# Side-chain replacements in a nanobody directed at a Fibrobacter DUF4258 protein

The target is a DUF4258 domain-containing protein from Fibrobacter, possibly represented here by a single domain, and the binder is a nanobody (VHH) of 122 residues.

Target sequence: MNITEHALDRMLERGFTPEMLGKFLNSAYRIETANDGRYKLIGVVDGVSWTLIVESDMYTVVTVRRSHGGET

Starting binder sequence: EVQVVESGGGLVQPGGSLRLSCAASGFTFSTRVFLVGWYRQAPGNQHERVAIIFRDGSTNYPDSVKGRFTISRDNAKNTGYLQMNSLKSEDTAVYYCATAAEIRSGWYRRYWGQGTQVTVSS

Predicted structure:
Amino acid sequence: MNITEHALDRMLERGFTPEMLGKFLNSAYRIETANDGRYKLIGVVDGVSWTLIVESDMYTVVTVRRSHGGET
Amino acid sequence: EVQVVESGGGLVQPGGSLRLSCAASGFTFSTRVFLVGWYRQAPGNQHERVAIIFRDGSTNYPDSVKGRFTISRDNAKNTGYLQMNSLKSEDTAVYYCATAAEIRSGWYRRYWGQGTQVTVSS
């Protein structure tokens, strides 16, 4: 995965580590459409649901956050 | 066992063509695969998206390969393809196939191949 500077800032701010990213990507997740041709990847790491916003390339992480209620 | 395997890489002269294949086993392309993607990495560079084809047949290419590369899928053979034409030295890289395949209703997993080397050189 390519990680943007904005996504790195959000990872640090929200406690989402590179180890957690590895766990996320190695497990199952849901895919939903997002704005501007982007996608949401919605998955669980250590019992907590996280949402990754990725570009249309399905490779570049734009931001990361805890999942919203409608995403779980 | 679920896996994807790339093939078709090799050495080719500038201006030449190659066709890469991404063979899947353990699941069916037509019913389970949300997307097939090709990515590449040259030494010292980040991975770069090369082509994606979605379940609905829509495609996505970066400007660097648009008009030269064509992604397709053959659901009967469980195989994705990347047709690469008008190859340039800048296209030299290891090429990876990836799928996002449904493993249970609404849940996806990404499967990666081990890569195939493409070298464009005189």

The site considered on the target comprises the helical residues Leu25 and Asn26, the strand residues Tyr29, Arg30, Ile31, Tyr39 and Ile42, and the loop residues Ser27, Ala28 and Ser56 to Tyr59. Numbering is sequential along each chain and follows no antibody scheme. All structures and binding effects are computed, not measured. Each trial alters the best binder so far, termed the parent sequence, and is judged against it.

## Trial 1: Gly106Ala and Arg109Asn

Under Gly106Ala and Arg109Asn, both in CDR3, the interface is predicted to become weaker. Neither the starting binder nor this variant can be placed reliably on the target, so contacts offer no explanation. The starting sequence is retained.

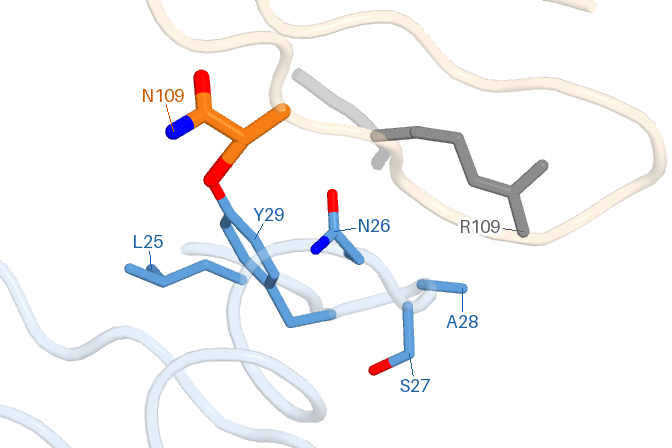
Arg109Asn is shown with the old side chain in gray, the new one in orange and target residues Leu25 to Tyr29 in blue. Each close-up shows one of several predicted models, with close polar atoms joined by dashes; the text goes by what most predictions agree on, which may be fewer bonds.

## Trial 2: Gly106Tyr and Arg109Val

When Gly106Tyr and Arg109Val are tried at the same positions, modelled binding drops. The binding mode remains uncertain, and the pair is discarded. Both trials remove a glycine, which might restrict the loop, but neither isolates that change.

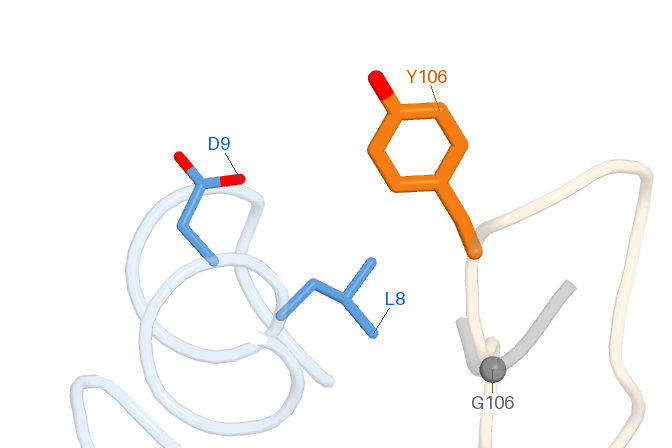
Gly106Tyr appears beside target Leu8 and Asp9, with the old binder superimposed on the new pose.

## Trial 3: Ile52Asn and Trp107Gln

Predicted binding after Ile52Asn in CDR2 and Trp107Gln in CDR3 is worse than that of the parent sequence. Both exchange a hydrophobic side chain for a polar amide, but without a dependable pose the loss cannot be traced to a contact. Neither is kept.

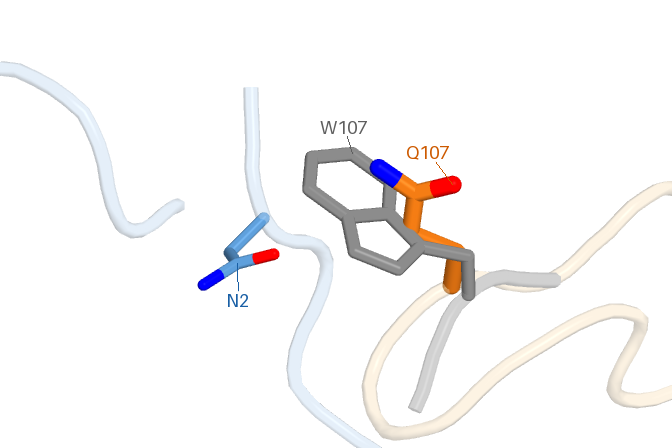
Trp107Gln is drawn near target Asn2, with the old binder laid onto the new pose.

## Trial 4: Phe34Leu

Phe34Leu, in CDR1, is expected to make the nanobody bind the target worse. The complex is still ill defined, although this lone replacement suggests that an aromatic ring serves better here than a smaller aliphatic group. Phenylalanine stays.

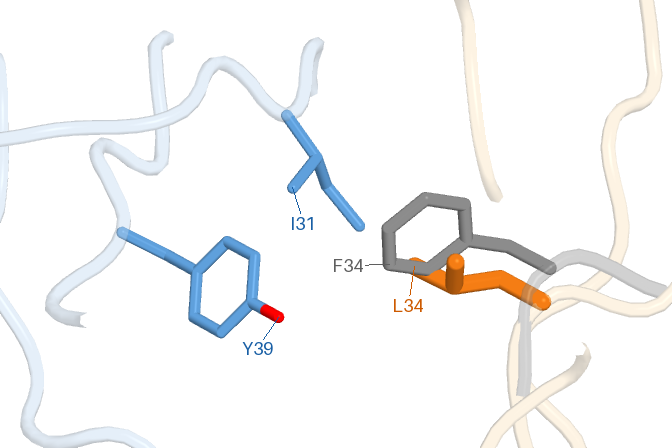
Phe34Leu is shown with target Ile31 and Tyr39.

## Trial 5: Phe54Leu

Under Phe54Leu, in CDR2, the computed interface becomes stronger. The binder, previously without a reliable placement, now settles with Leu54 against target Tyr39. A smaller, branched side chain may fit beside that ring more easily while remaining hydrophobic. This variant becomes the parent sequence.

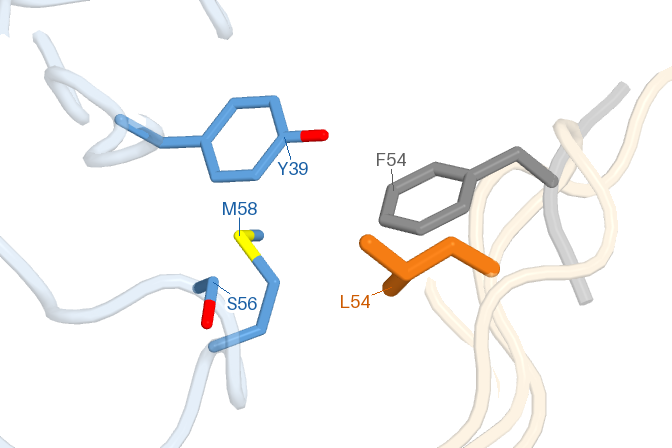
Phe54Leu is shown with target Tyr39, Ser56 and Met58.

## Trial 6: Asp56Ser and Trp107Val

With Asp56Ser in CDR2 and Trp107Val in CDR3, predicted binding drops sharply. In the parent sequence, Asp56 has no persistent partner, whereas Trp107 lies across target Ala28, Tyr29 and Arg30. The variant has no well-defined pose, plausibly because valine cannot cover the same surface as an indole, and is rejected.

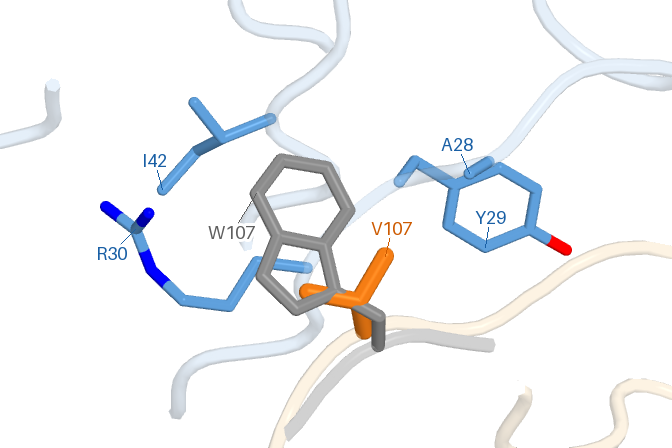
Trp107Val is shown with target Ala28, Tyr29, Arg30 and Ile42.

## Trial 7: Ala101Pro and Trp107Val

Modelled binding after the CDR3 replacements Ala101Pro and Trp107Val is far worse than that of the parent sequence. Binder Ala101 has no lasting contact to lose, yet the placement again becomes unreliable. Removal of tryptophan, shared with the previous trial, is the likelier cause, though it is not tested alone. The parent sequence stands.

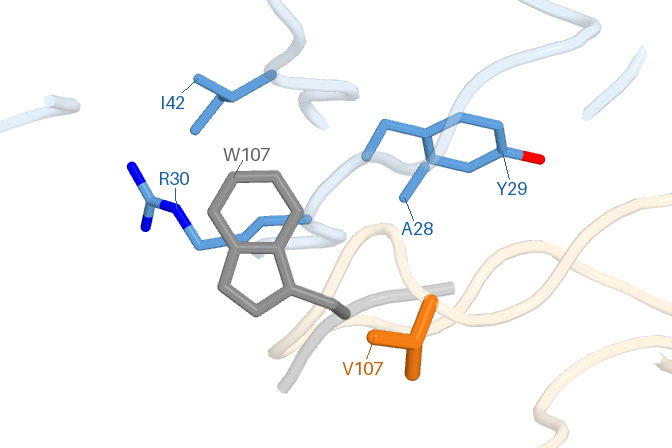
Trp107Val appears with target Ala28, Tyr29, Arg30 and Ile42, the variant being superimposed on the earlier pose.

## Trial 8: Phe34Thr and Arg110Leu

Phe34Thr in CDR1 and Arg110Leu in CDR3 are predicted to make the nanobody bind far worse. Binder Phe34 nestles among target Ile31, Tyr39 and Met58, while Arg110 only grazes target Met1, Tyr29 and Met58. The variant cannot be positioned with confidence and is set aside. A small, polar threonine probably fills the hydrophobic patch poorly, although Arg110Leu may contribute.

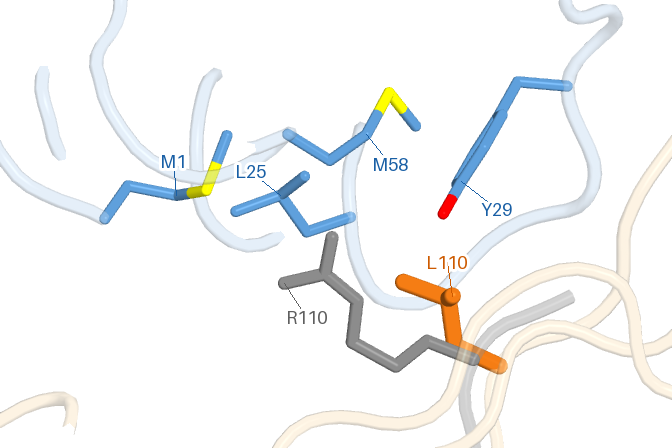
Arg110Leu appears with target Met1, Leu25, Tyr29 and Met58, the variant being laid onto the earlier pose.

## Trial 9: Asp56Ser and Ala100Leu

Under Asp56Ser in CDR2 and Ala100Leu in CDR3, the interface is predicted to become much stronger. Binder Ala100 scarcely reaches target Tyr29, whereas Leu100 rests against both Tyr29 and Ile31. Binder position 56 makes no stable contact before or after. Added hydrophobic burial by leucine is thus a reasonable inference, but the two effects are not separated. Both replacements are carried forward.

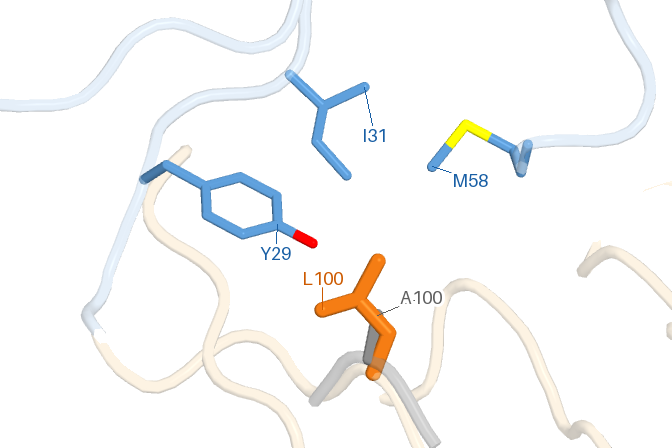
Ala100Leu is shown with target Tyr29, Ile31 and Met58.

## Trial 10: Phe34Leu and Tyr108Leu

When Phe34Leu in CDR1 is combined with Tyr108Leu in CDR3, computed binding falls steeply. In the parent sequence, Phe34 occupies its hydrophobic patch, and Tyr108 leans on target Ile31 while forming a backbone-to-backbone hydrogen bond with target Tyr29. With both rings next to target Ile31 removed, no dependable pose emerges, perhaps because the leucines cover too little surface. Neither is adopted.

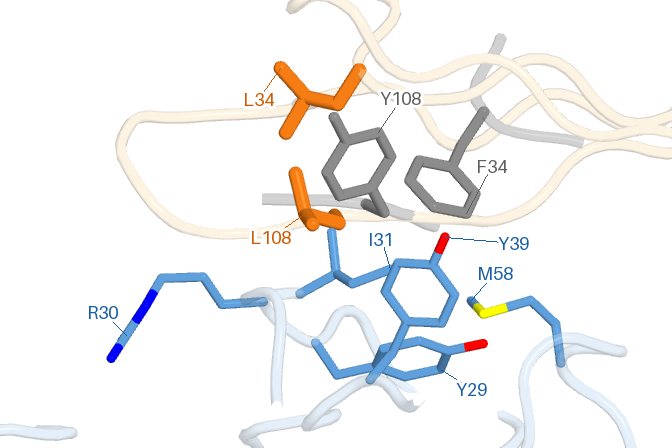
Tyr108Leu and Phe34Leu are shown with target Tyr29, Arg30, Ile31, Tyr39 and Met58.

## Trial 11: Asn60Gly and Trp107Tyr

Expected binding after Asn60Gly in CDR2 and Trp107Tyr in CDR3 is far worse than that of the parent sequence. Binder Asn60 sits against target Asp57 and hydrogen-bonds to its backbone, and glycine preserves neither interaction. Binder Tyr107 still meets target Tyr29 and Arg30 but loses the contact that tryptophan makes with Ala28. Either loss could matter, and the pair is discarded.

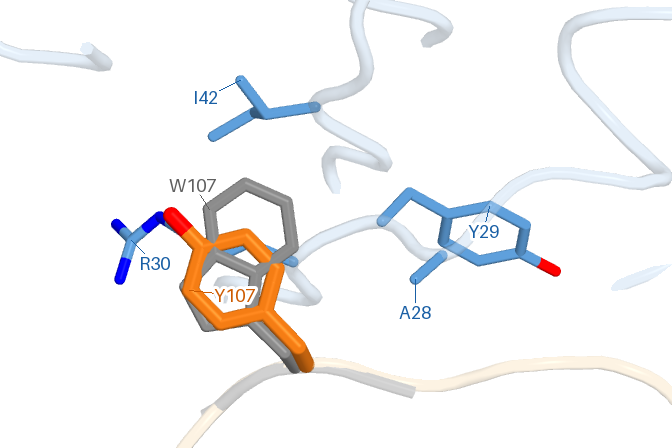
Trp107Tyr is shown with target Ala28, Tyr29, Arg30 and Ile42.

## Trial 12: Arg109Val

Arg109Val alone, in CDR3, is predicted to make the nanobody bind worse. Arginine brushes target Asn26, Ser27 and Ala28, whereas valine packs against Ala28 only. A long, polar side chain may suit this partly polar stretch better than a short hydrophobic one. Arginine is retained.

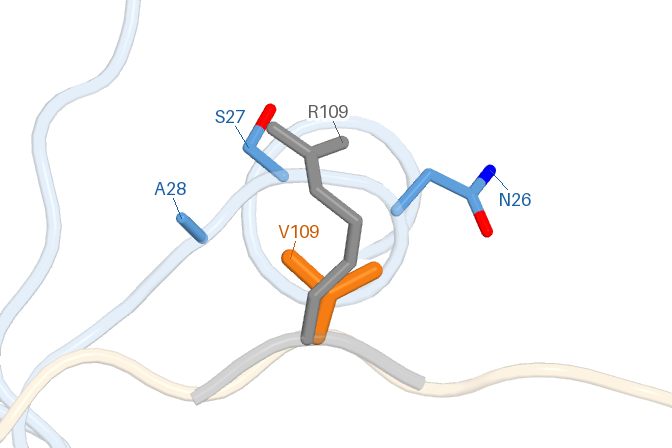
Arg109Val is shown with target Asn26, Ser27 and Ala28.

## Trial 13: Tyr108Ile

Under Tyr108Ile, in CDR3, the modelled interface becomes much weaker. The tyrosine's backbone bond to target Tyr29 and its contact with target Ile31 give way to an uncertain binding mode. Isoleucine could in principle form the same backbone bond, so the tyrosine side chain probably helps hold this segment in place. The parent sequence is unchanged.

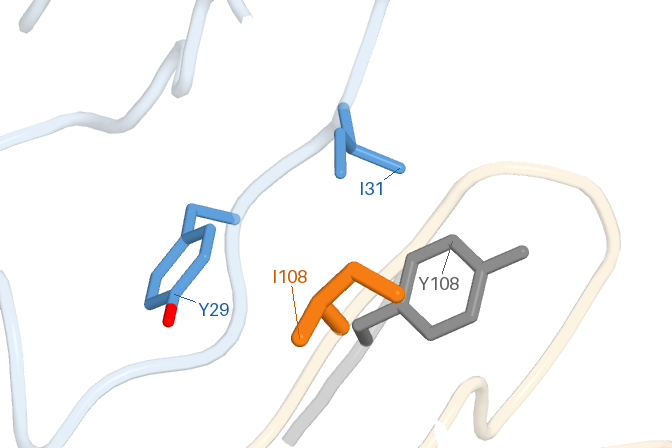
Tyr108Ile is shown with target Tyr29 and Ile31.

## Trial 14: Phe34Tyr and Trp107Tyr

With Phe34Tyr in CDR1 and Trp107Tyr in CDR3, predicted binding drops greatly. Both positions remain aromatic, yet the binder loses its defined placement. The hydroxyl at position 34 may be hard to bury among target Ile31, Tyr39 and Met58, and the smaller ring at 107 may cover less of target Ala28 to Arg30. Neither replacement is kept.

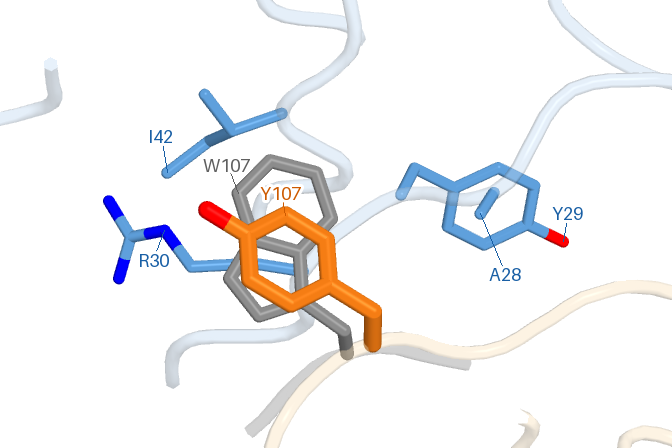
Trp107Tyr is drawn beside target Ala28, Tyr29, Arg30 and Ile42.

## Trial 15: Ala101Pro and Arg104Ser

Computed binding after Ala101Pro and Arg104Ser, both in CDR3, is better than that of the parent sequence. Neither position engages the target steadily before or after, so direct contacts do not explain the gain. Proline might stiffen the loop, or removing a charge might help. Both are carried forward, and the tolerance of proline here further implicates Trp107Val in trial 7.

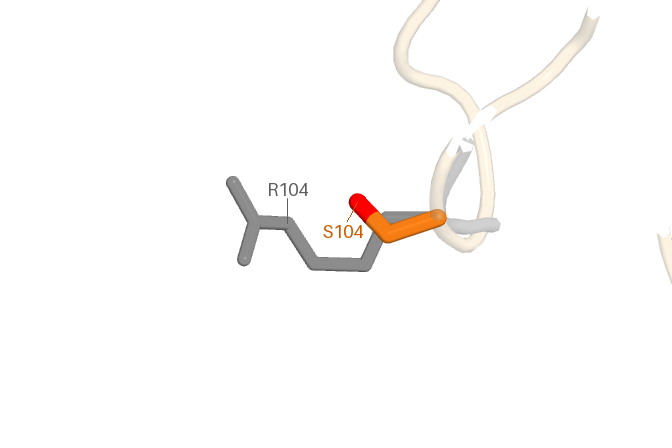
Arg104Ser is shown with no target residue near enough to be drawn.

## Trial 16: Leu100Phe

Leu100Phe, in CDR3, is expected to make the nanobody bind far worse. Leucine lies against target Tyr29, whereas phenylalanine meets target Met58 instead. CDR2 also suffers: binder Ile52 loses target Tyr59, binder Leu54 loses target Met58, and binder Asn60 loses its hydrogen bond to the backbone of target Asp57. The ring appears too bulky to fit without displacing the binder, and leucine is retained.

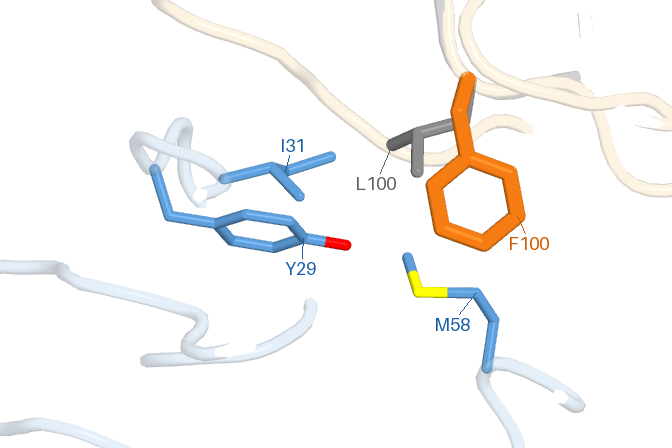
Leu100Phe is shown with target Tyr29, Ile31 and Met58.

## The design with Phe54Leu, Asp56Ser, Ala100Leu, Ala101Pro and Arg104Ser

The best design overall comes from trial 15. It has a confidently modelled interface and is predicted to bind far better than the starting nanobody.

Final binder sequence: EVQVVESGGGLVQPGGSLRLSCAASGFTFSTRVFLVGWYRQAPGNQHERVAIILRSGSTNYPDSVKGRFTISRDNAKNTGYLQMNSLKSEDTAVYYCATLPEISSGWYRRYWGQGTQVTVSS

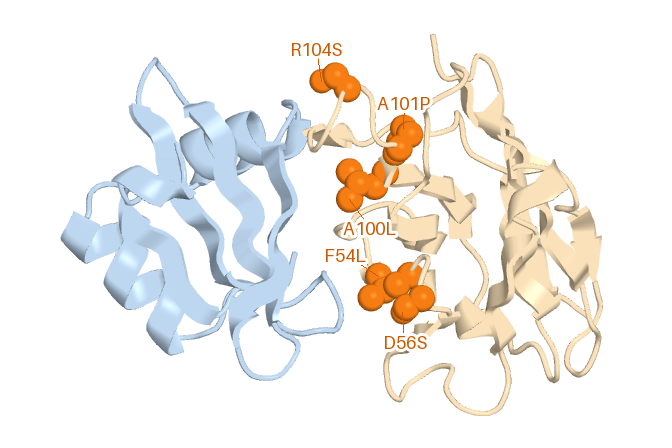
The whole final complex is shown with the target in pale blue, the binder in pale orange and the side chains that differ from the start as orange spheres.

The predictions favor a binder that covers the target's strand residues with aromatic side chains: Phe34 against target Ile31, Tyr39 and Met58, Trp107 across target Ala28 to Arg30, and Tyr108 on target Ile31 with a backbone bond to target Tyr29. Beside these they favor medium-sized hydrophobic groups, with Leu54 on target Tyr39 and Met58, and Leu100 on target Tyr29. Binder Leu35 adds contact with target Met58, and binder Tyr39 and Ile52 with target Tyr59, though none is tested alone.

Polar residues complete the modelled interface. Binder Asn60 and Arg109 hydrogen-bond to the backbones of target Asp57 and Asn26, respectively, and the untested framework residue Arg49 forms a salt bridge with target Asp57.

Within the binder, the predictions disfavor phenylalanine at 54 or 100, leucine at 34, isoleucine at 108 and valine at 109. They also disfavor every tested combination that replaces Phe34, Asn60 or Trp107, even where tyrosine stands in for another aromatic residue.